# Shaping a minibinder against a transporter protein

The target is a small protein annotated as a transporter. The binder's site on it spans a helix and the neighbouring strands.

Target sequence: MAKDSVYRITEIVGTSKKSWEDAASNAVKAASQTLRDLRVAEVIKLDMVVEGGKVAAYRAKVALSFKYDPKK

Starting minibinder, 94 residues: SPSRFDKWMRILRSPNFKAIQAQAINKAIAEIDDKEKDAPAAAAAAAVSSTVVVIADDDDDDDDYYLLMRNRVERIARDTYHVSIELRLRERSS

Predicted complex (target, then binder):
Amino acid sequence: MAKDSVYRITEIVGTSKKSWEDAASNAVKAASQTLRDLRVAEVIKLDMVVEGGKVAAYRAKVALSFKYDPKK
Amino acid sequence: SPSRFDKWMRILRSPNFKAIQAQAINKAIAEIDDKEKDAPAAAAAAAVSSTVVVIADDDDDDDDYYLLMRNRVERIARDTYHVSIELRLRERSS
């Protein structure tokens, strides 16, 4: 039984001028290109900037967890 | 888990959520407009919180879920506001 499993949690904010969907997708896409063994990704916060009565930016914070998995 | 993110992406992409997103955005903008009209000087310092509870069960055999959307509107400049939205996806309790 592995007693030394280690999880690293990283939060990434994706942005978009289009939508929260696109903002979240951008965050995970960037992380997936550089991080291996991604185990968990969860949308934890959405926000936006409203300027002059219009949405100027959509932002999505995504929490990512990886597990170090020795050869088994 | 990968399935949890996939569920989030399905939700964020769905027509139901896009309609809810539009409603939430319009509500936040309307609240900003009301505050600018009623008390422009007071609005410079105020943070405003509102809660929107939305139930979405668009999937056939998936768990029922709902989004708790809690808007926090904060003025950061004359015409610029930061709107924070806390989302919580509640899974079906079988």

The target's helix presents W20, E21, A24 and V28, while the stretch from A41 to G52 offers exposed backbone and a mix of hydrophobic and charged side chains. The binder meets the site with its first two helices and third strand.

Each candidate is made from the incumbent, the leading design at that point, and compared with it. All structures and outcomes here are a model's predictions, not laboratory measurements.

## 1. Q21V and I29H

With Q21V and I29H, the modelled interface deteriorates sharply. Both sit in the binder's second helix, where Q21 rests against target W20 and I29 only grazes target G53. The candidate has no dependable placement on the target. Valine is shorter than glutamine and less suited to helices, which may matter, but either edit could be responsible.

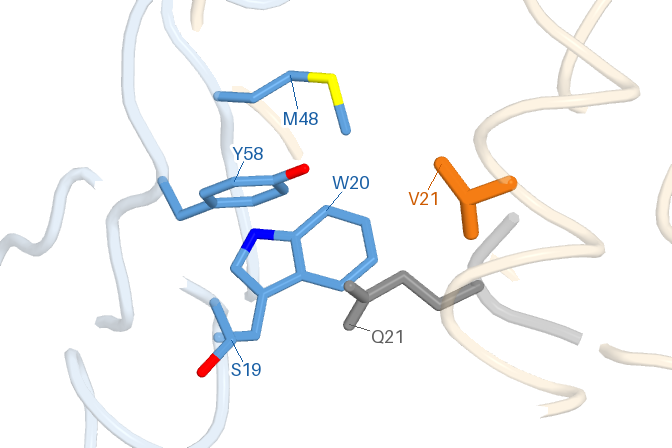
Q21V near target S19, W20, M48 and Y58, with the old side chain gray, the new one orange and target residues blue. The close-ups each come from a single predicted structure, whose polar contacts are dashed; the discussion ignores those that don't recur across predictions.

## 2. F5Y and L12W

F5Y with L12W gives a much poorer predicted binder. In the incumbent's first helix, F5 lies against target V28 and A41, and L12 against target E21. Tyrosine brings a hydroxyl to a hydrophobic patch, and tryptophan needs far more room than leucine. Either could explain why the model cannot settle on a complex.

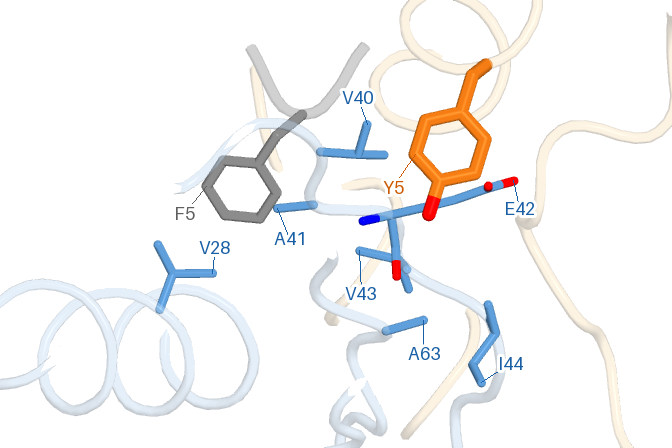
F5Y overlaid on the incumbent's pose, near target V28, A41 and V43.

## 3. L87V

L87V alone makes the modelled interface much worse. L87, on the binder's third strand, touches target L46, and with valine the binding arrangement becomes uncertain. The shorter side chain may fall short of its partner in this particular background. The starting design stays the incumbent.

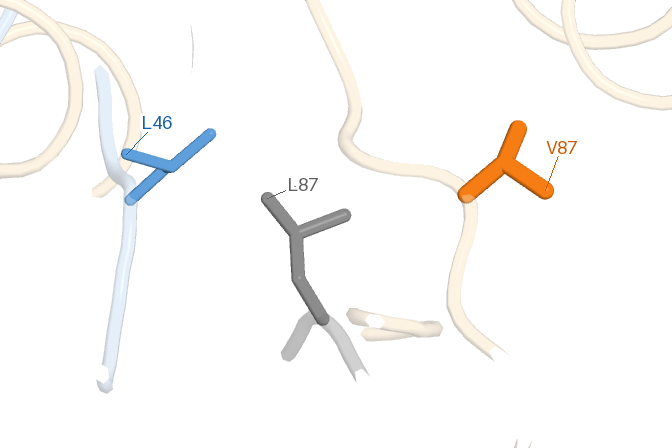
L87V overlaid on the incumbent's pose, beside target L46.

## 4. W8F and S84R

Combining W8F and S84R yields a far poorer predicted binder. W8, in the first helix, covers target E42 and V43, while S84, on the third strand, brushes target K45, L46 and D47. No reliable complex emerges. Phenylalanine lacks tryptophan's hydrogen-bond donor, and arginine puts a bulky positive group near K45, but these effects cannot be separated.

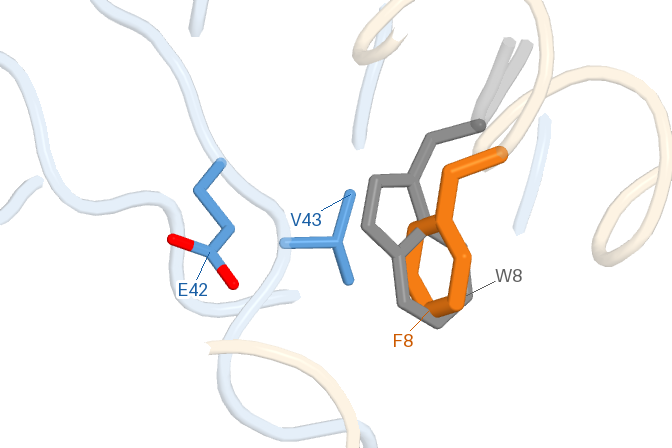
W8F overlaid on the incumbent's pose, beside target E42 and V43.

## 5. W8Q and S50D

With W8Q and S50D, the modelled interface improves. Q8 keeps tryptophan's contacts with target E42 and V43 and adds a hydrogen bond to the V43 backbone. Binder F5 and L87 also come to touch V43. Position 50, on the first strand, makes no lasting target contact as either serine or aspartate.

A slim, flexible amide plausibly suits this spot because it can reach exposed backbone while leaving room for its neighbours, although S50D may contribute indirectly. Both edits are carried forward.

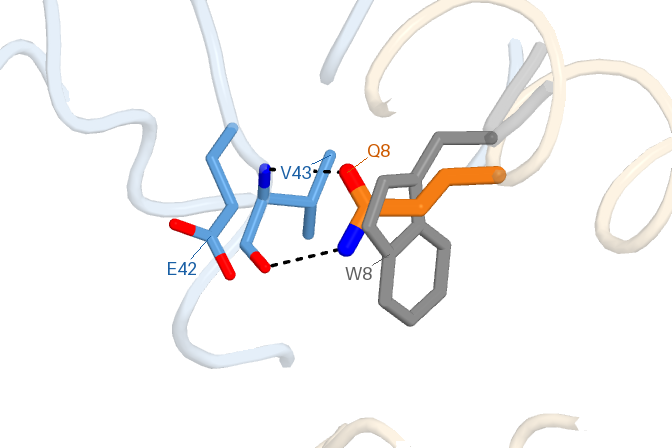
W8Q beside target E42 and V43.

## 6. D64G and L87V

D64G together with L87V causes a large deterioration in the modelled interface. D64 sits in a binder loop without sustained target contact, and L87 now leans on target V43. The candidate cannot be placed with confidence. The result echoes candidate 3, though here the loop edit could also play a part.

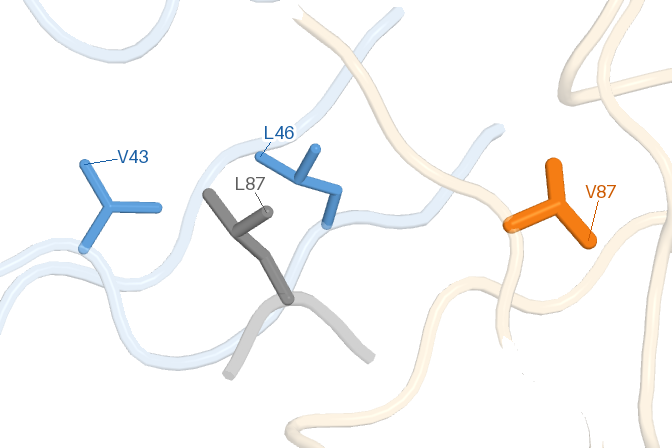
L87V overlaid on the incumbent's pose, near target V43 and L46.

## 7. L12F and F17R

The candidate carrying L12F and F17R is a much poorer predicted binder. Binder L12 meets target E21, and F17, in the second helix, lies against target W20. Afterwards no arrangement is convincing. Arginine can stack on tryptophan, but its charge may be costly where a hydrophobic ring sat. The extra bulk at position 12 is another possible cause.

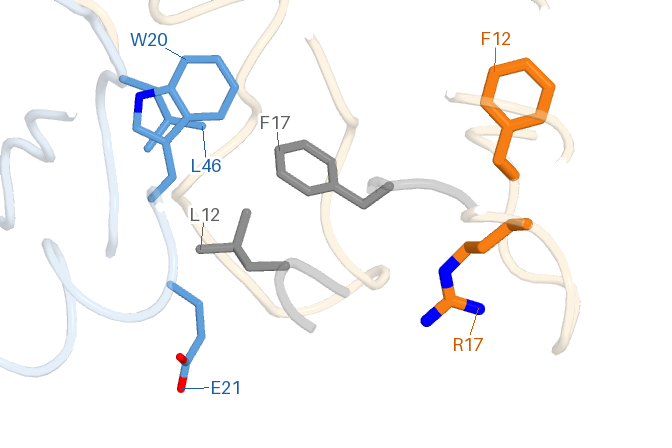
L12F and F17R overlaid on the incumbent's pose, near target W20, E21 and L46.

## 8. Y81F

Y81F makes the modelled interface deteriorate severely. Y81, on the third strand, forms a backbone hydrogen bond with target V50. Phenylalanine could make the same bond, yet the whole placement becomes unreliable. The contacts do not explain this; the missing hydroxyl may serve the binder's own structure.

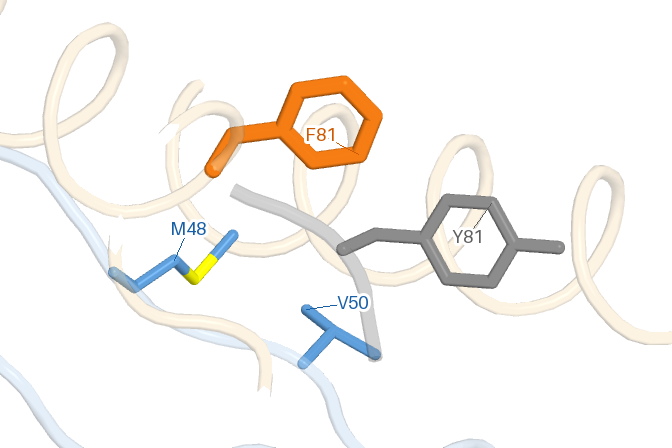
Y81F overlaid on the incumbent's pose, near target M48 and V50.

## 9. L12R and I85V

L12R and I85V produce a far poorer predicted binder. Binder I85 pairs with the backbone of target L46, and its side chain touches both L46 and W20, linking the target's strand and helix. Valine may be too short for that role. Arginine at 12 could in principle pair with target E21, but binder R13 already does. With no trustworthy complex, neither edit can be singled out.

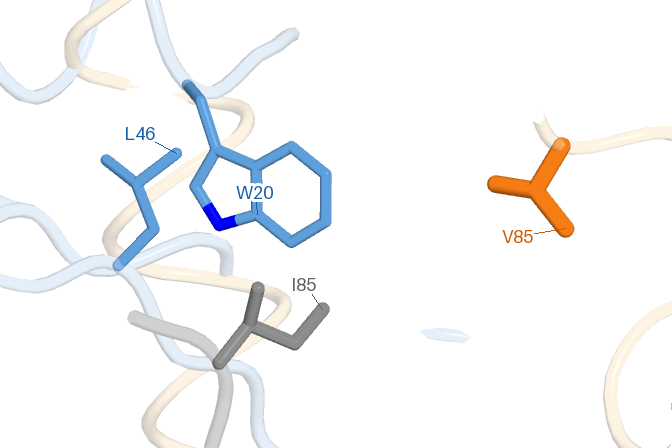
I85V overlaid on the incumbent's pose, beside target W20 and L46.

## 10. F5I and L12N

After F5I and L12N, the modelled interface is much worse. The incumbent's F5 nestles among target A24, V28, A41 and V43, and L12 rests on target E21. The model now finds no dependable fit. Isoleucine may fill the patch less well than a flat ring, and asparagine offers less hydrophobic surface and helix support than leucine.

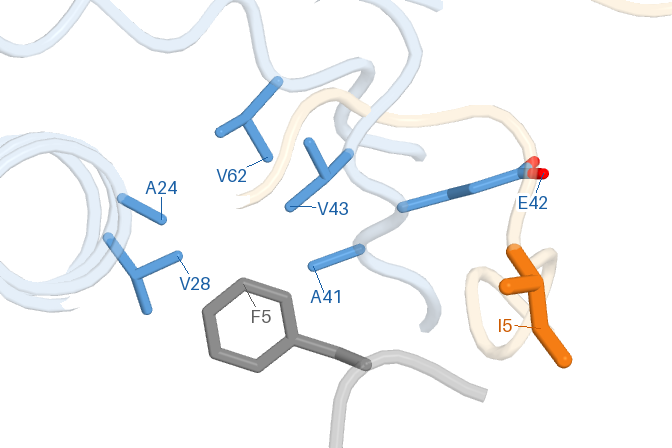
F5I overlaid on the incumbent's pose, among target A24, V28, A41 and V43.

## 11. Q21M

Q21M by itself gives a much poorer predicted binder. Binder Q21 lies against target W20, and methionine would seem a natural partner for that ring, yet the complex becomes uncertain. Both replacements tried here remove the amide, so its polarity may matter, although the contacts show no hydrogen bond to the target to support that idea.

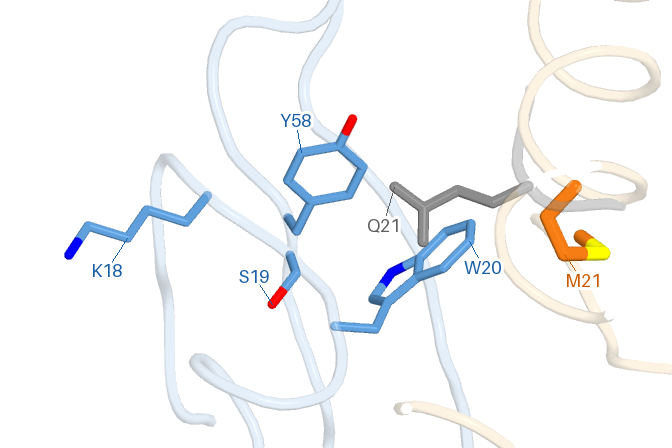
Q21M near target K18, S19, W20 and Y58.

## 12. A47V

A47V leaves the modelled interface essentially unchanged. This position on the binder's first strand has no persistent target contact with either side chain, which fits the neutral result. The edit is not kept, and candidate 5 remains the incumbent.

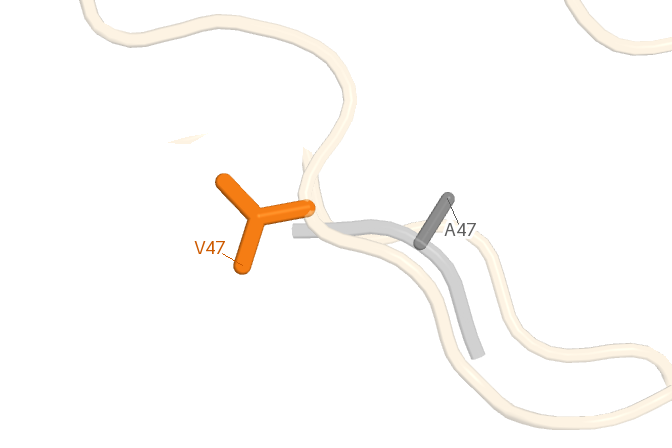
A47V, with no target residue close enough to be drawn.

## 13. D33E and L87V

D33E with L87V makes a better predicted binder. Where leucine touched target V43, V87 contacts target I44 and L46 and forms a backbone hydrogen bond with I44, extending the strand pairing. Position 33, in the second helix, makes no steady target contact before or after. Binder I25 loses touch with target Y58, and binder I32 with target V50.

Valine favors strands and glutamate suits helices better than aspartate, so both may steady the binder. Since L87V fares badly in candidates 3 and 6, its value seems to depend on the surrounding sequence. Both edits join the incumbent.

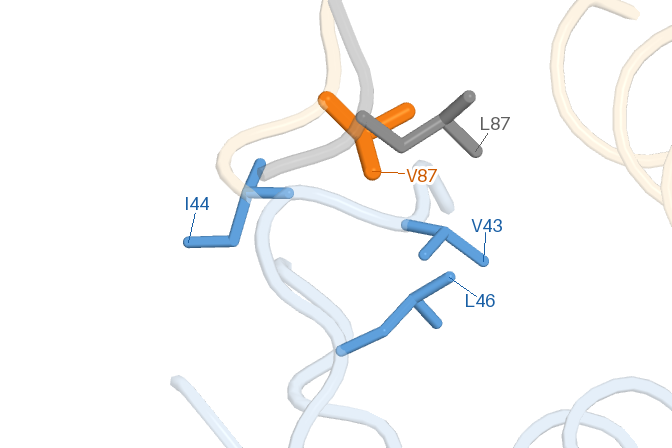
L87V beside target V43, I44 and L46.

## 14. E86P

With E86P, the modelled interface deteriorates greatly. E86, on the third strand, only skims target I44, and proline loses even that. The binder shifts: I85 no longer rests on target L46, and V87 loses its backbone bond to I44. New contacts, from binder F17 to target L46 and binder I25 to target V55 and Y58, do not compensate. Proline has no backbone NH and a constrained geometry, so it probably distorts the pairing strand.

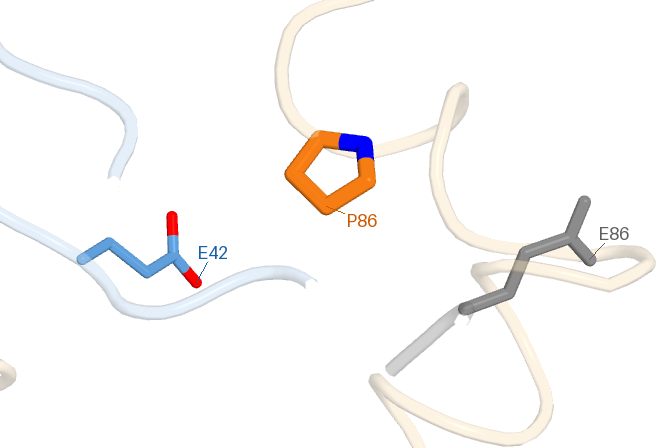
E86P near target E42, with the old binder overlaid on the new pose.

## 15. Y81F

Y81F, tried on the updated incumbent, again gives a far poorer predicted binder. Tyrosine's backbone still bonds to target V50, while the phenylalanine version has no secure placement. The repeat suggests that the hydroxyl matters in both backgrounds, for reasons the target contacts leave open.

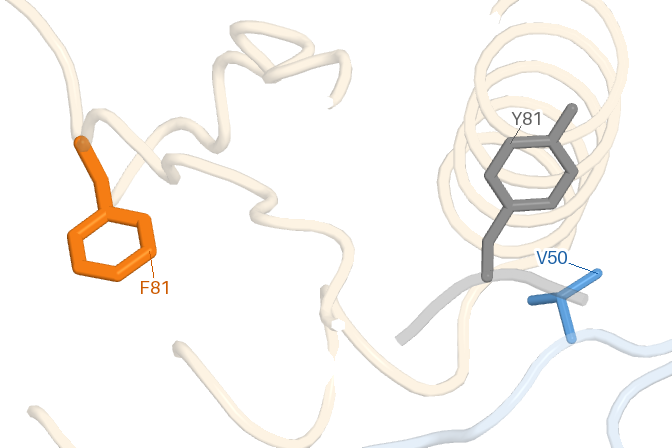
Y81F overlaid on the incumbent's pose, beside target V50.

## 16. D64G

D64G on its own improves the modelled interface. Neither aspartate nor glycine at this loop position holds a target contact. Binder R4 stops pressing against target E42 but keeps its salt bridge, so the contacts do not account for the gain. Glycine might ease the loop's geometry or reduce repulsion in an aspartate-rich stretch. The edit is kept.

This sequence differs from candidate 6 only by D33E, so that edit matters greatly to the prediction here, despite making no steady contact itself.

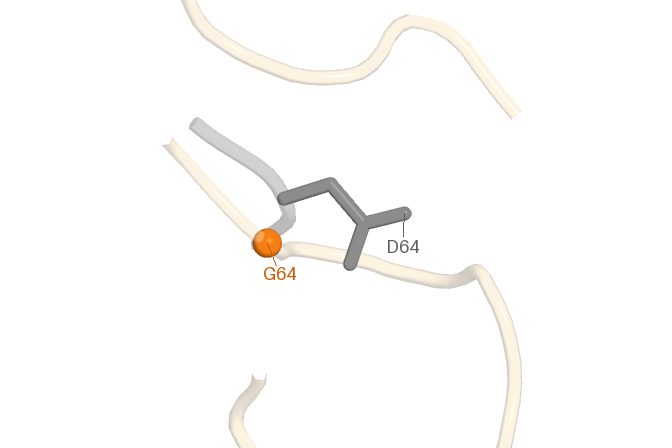
D64G, with no target residue near enough to be drawn.

## 17. Y81F and E86P

Y81F combined with E86P leaves a much poorer predicted binder. In the incumbent, Y81 bonds to the backbone of target V50 and E86 lightly touches target I44. With both changed, the model cannot reliably position the binder, consistent with each edit's effect alone. Neither is carried forward.

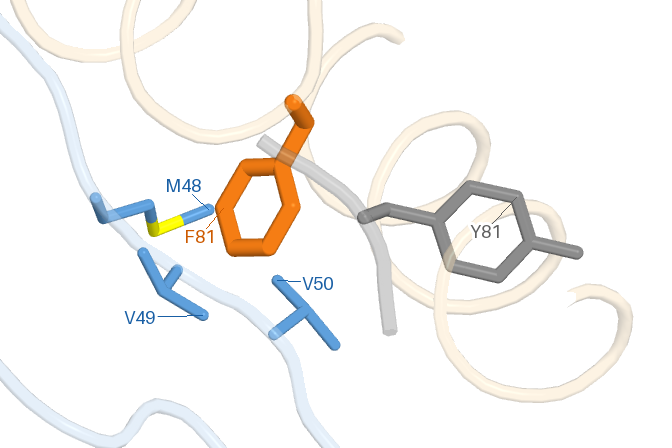
Y81F overlaid on the incumbent's pose, near target M48, V49 and V50.

## The final design

The best design overall is candidate 16, carrying W8Q, D33E, S50D, D64G and L87V. It is a far better predicted binder than the start, with a confidently modelled interface.

Final sequence: SPSRFDKQMRILRSPNFKAIQAQAINKAIAEIEDKEKDAPAAAAAAAVSDTVVVIADDDDDDDGYYLLMRNRVERIARDTYHVSIEVRLRERSS

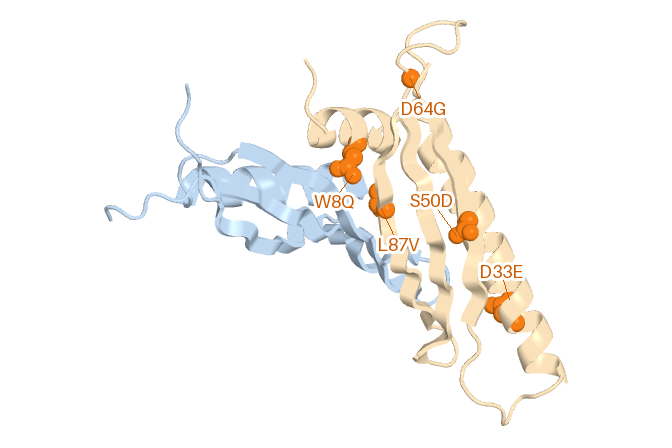
The final complex, with the target pale blue, the binder pale orange and side chains that differ from the start shown as orange spheres.

## What this target wants from a binder

The predictions favor an unbroken strand alongside the target's own. Binder D79, Y81, V83, I85 and V87 make backbone hydrogen bonds with target G52, V50, M48, L46 and I44, respectively. Branched hydrophobic side chains suit 83, 85 and 87, covering target M48, W20 and L46, with valine at 87 favored only alongside D33E.

From the helices, the predictions favor hydrophobic cover with polar partners nearby. Binder F5 fills the patch formed by target A24, V28, A41 and V43, F17 meets W20, I25 meets M48, and M9 and L12 lie against E21. Glutamine at 8 reaches the target's V43 backbone, while arginines at 4 and 13 pair with target E42 and E21. Away from the contacts, glutamate at 33 and glycine at 64 are favored in the final background.

The clearest things to avoid are proline at 86, phenylalanine at 81 and methionine at 21, each of which damages the modelled interface by itself. Replacements at 5, 12, 17 and 85 also fare badly, but only as paired edits, so keeping those residues is a cautious choice rather than a demonstrated requirement.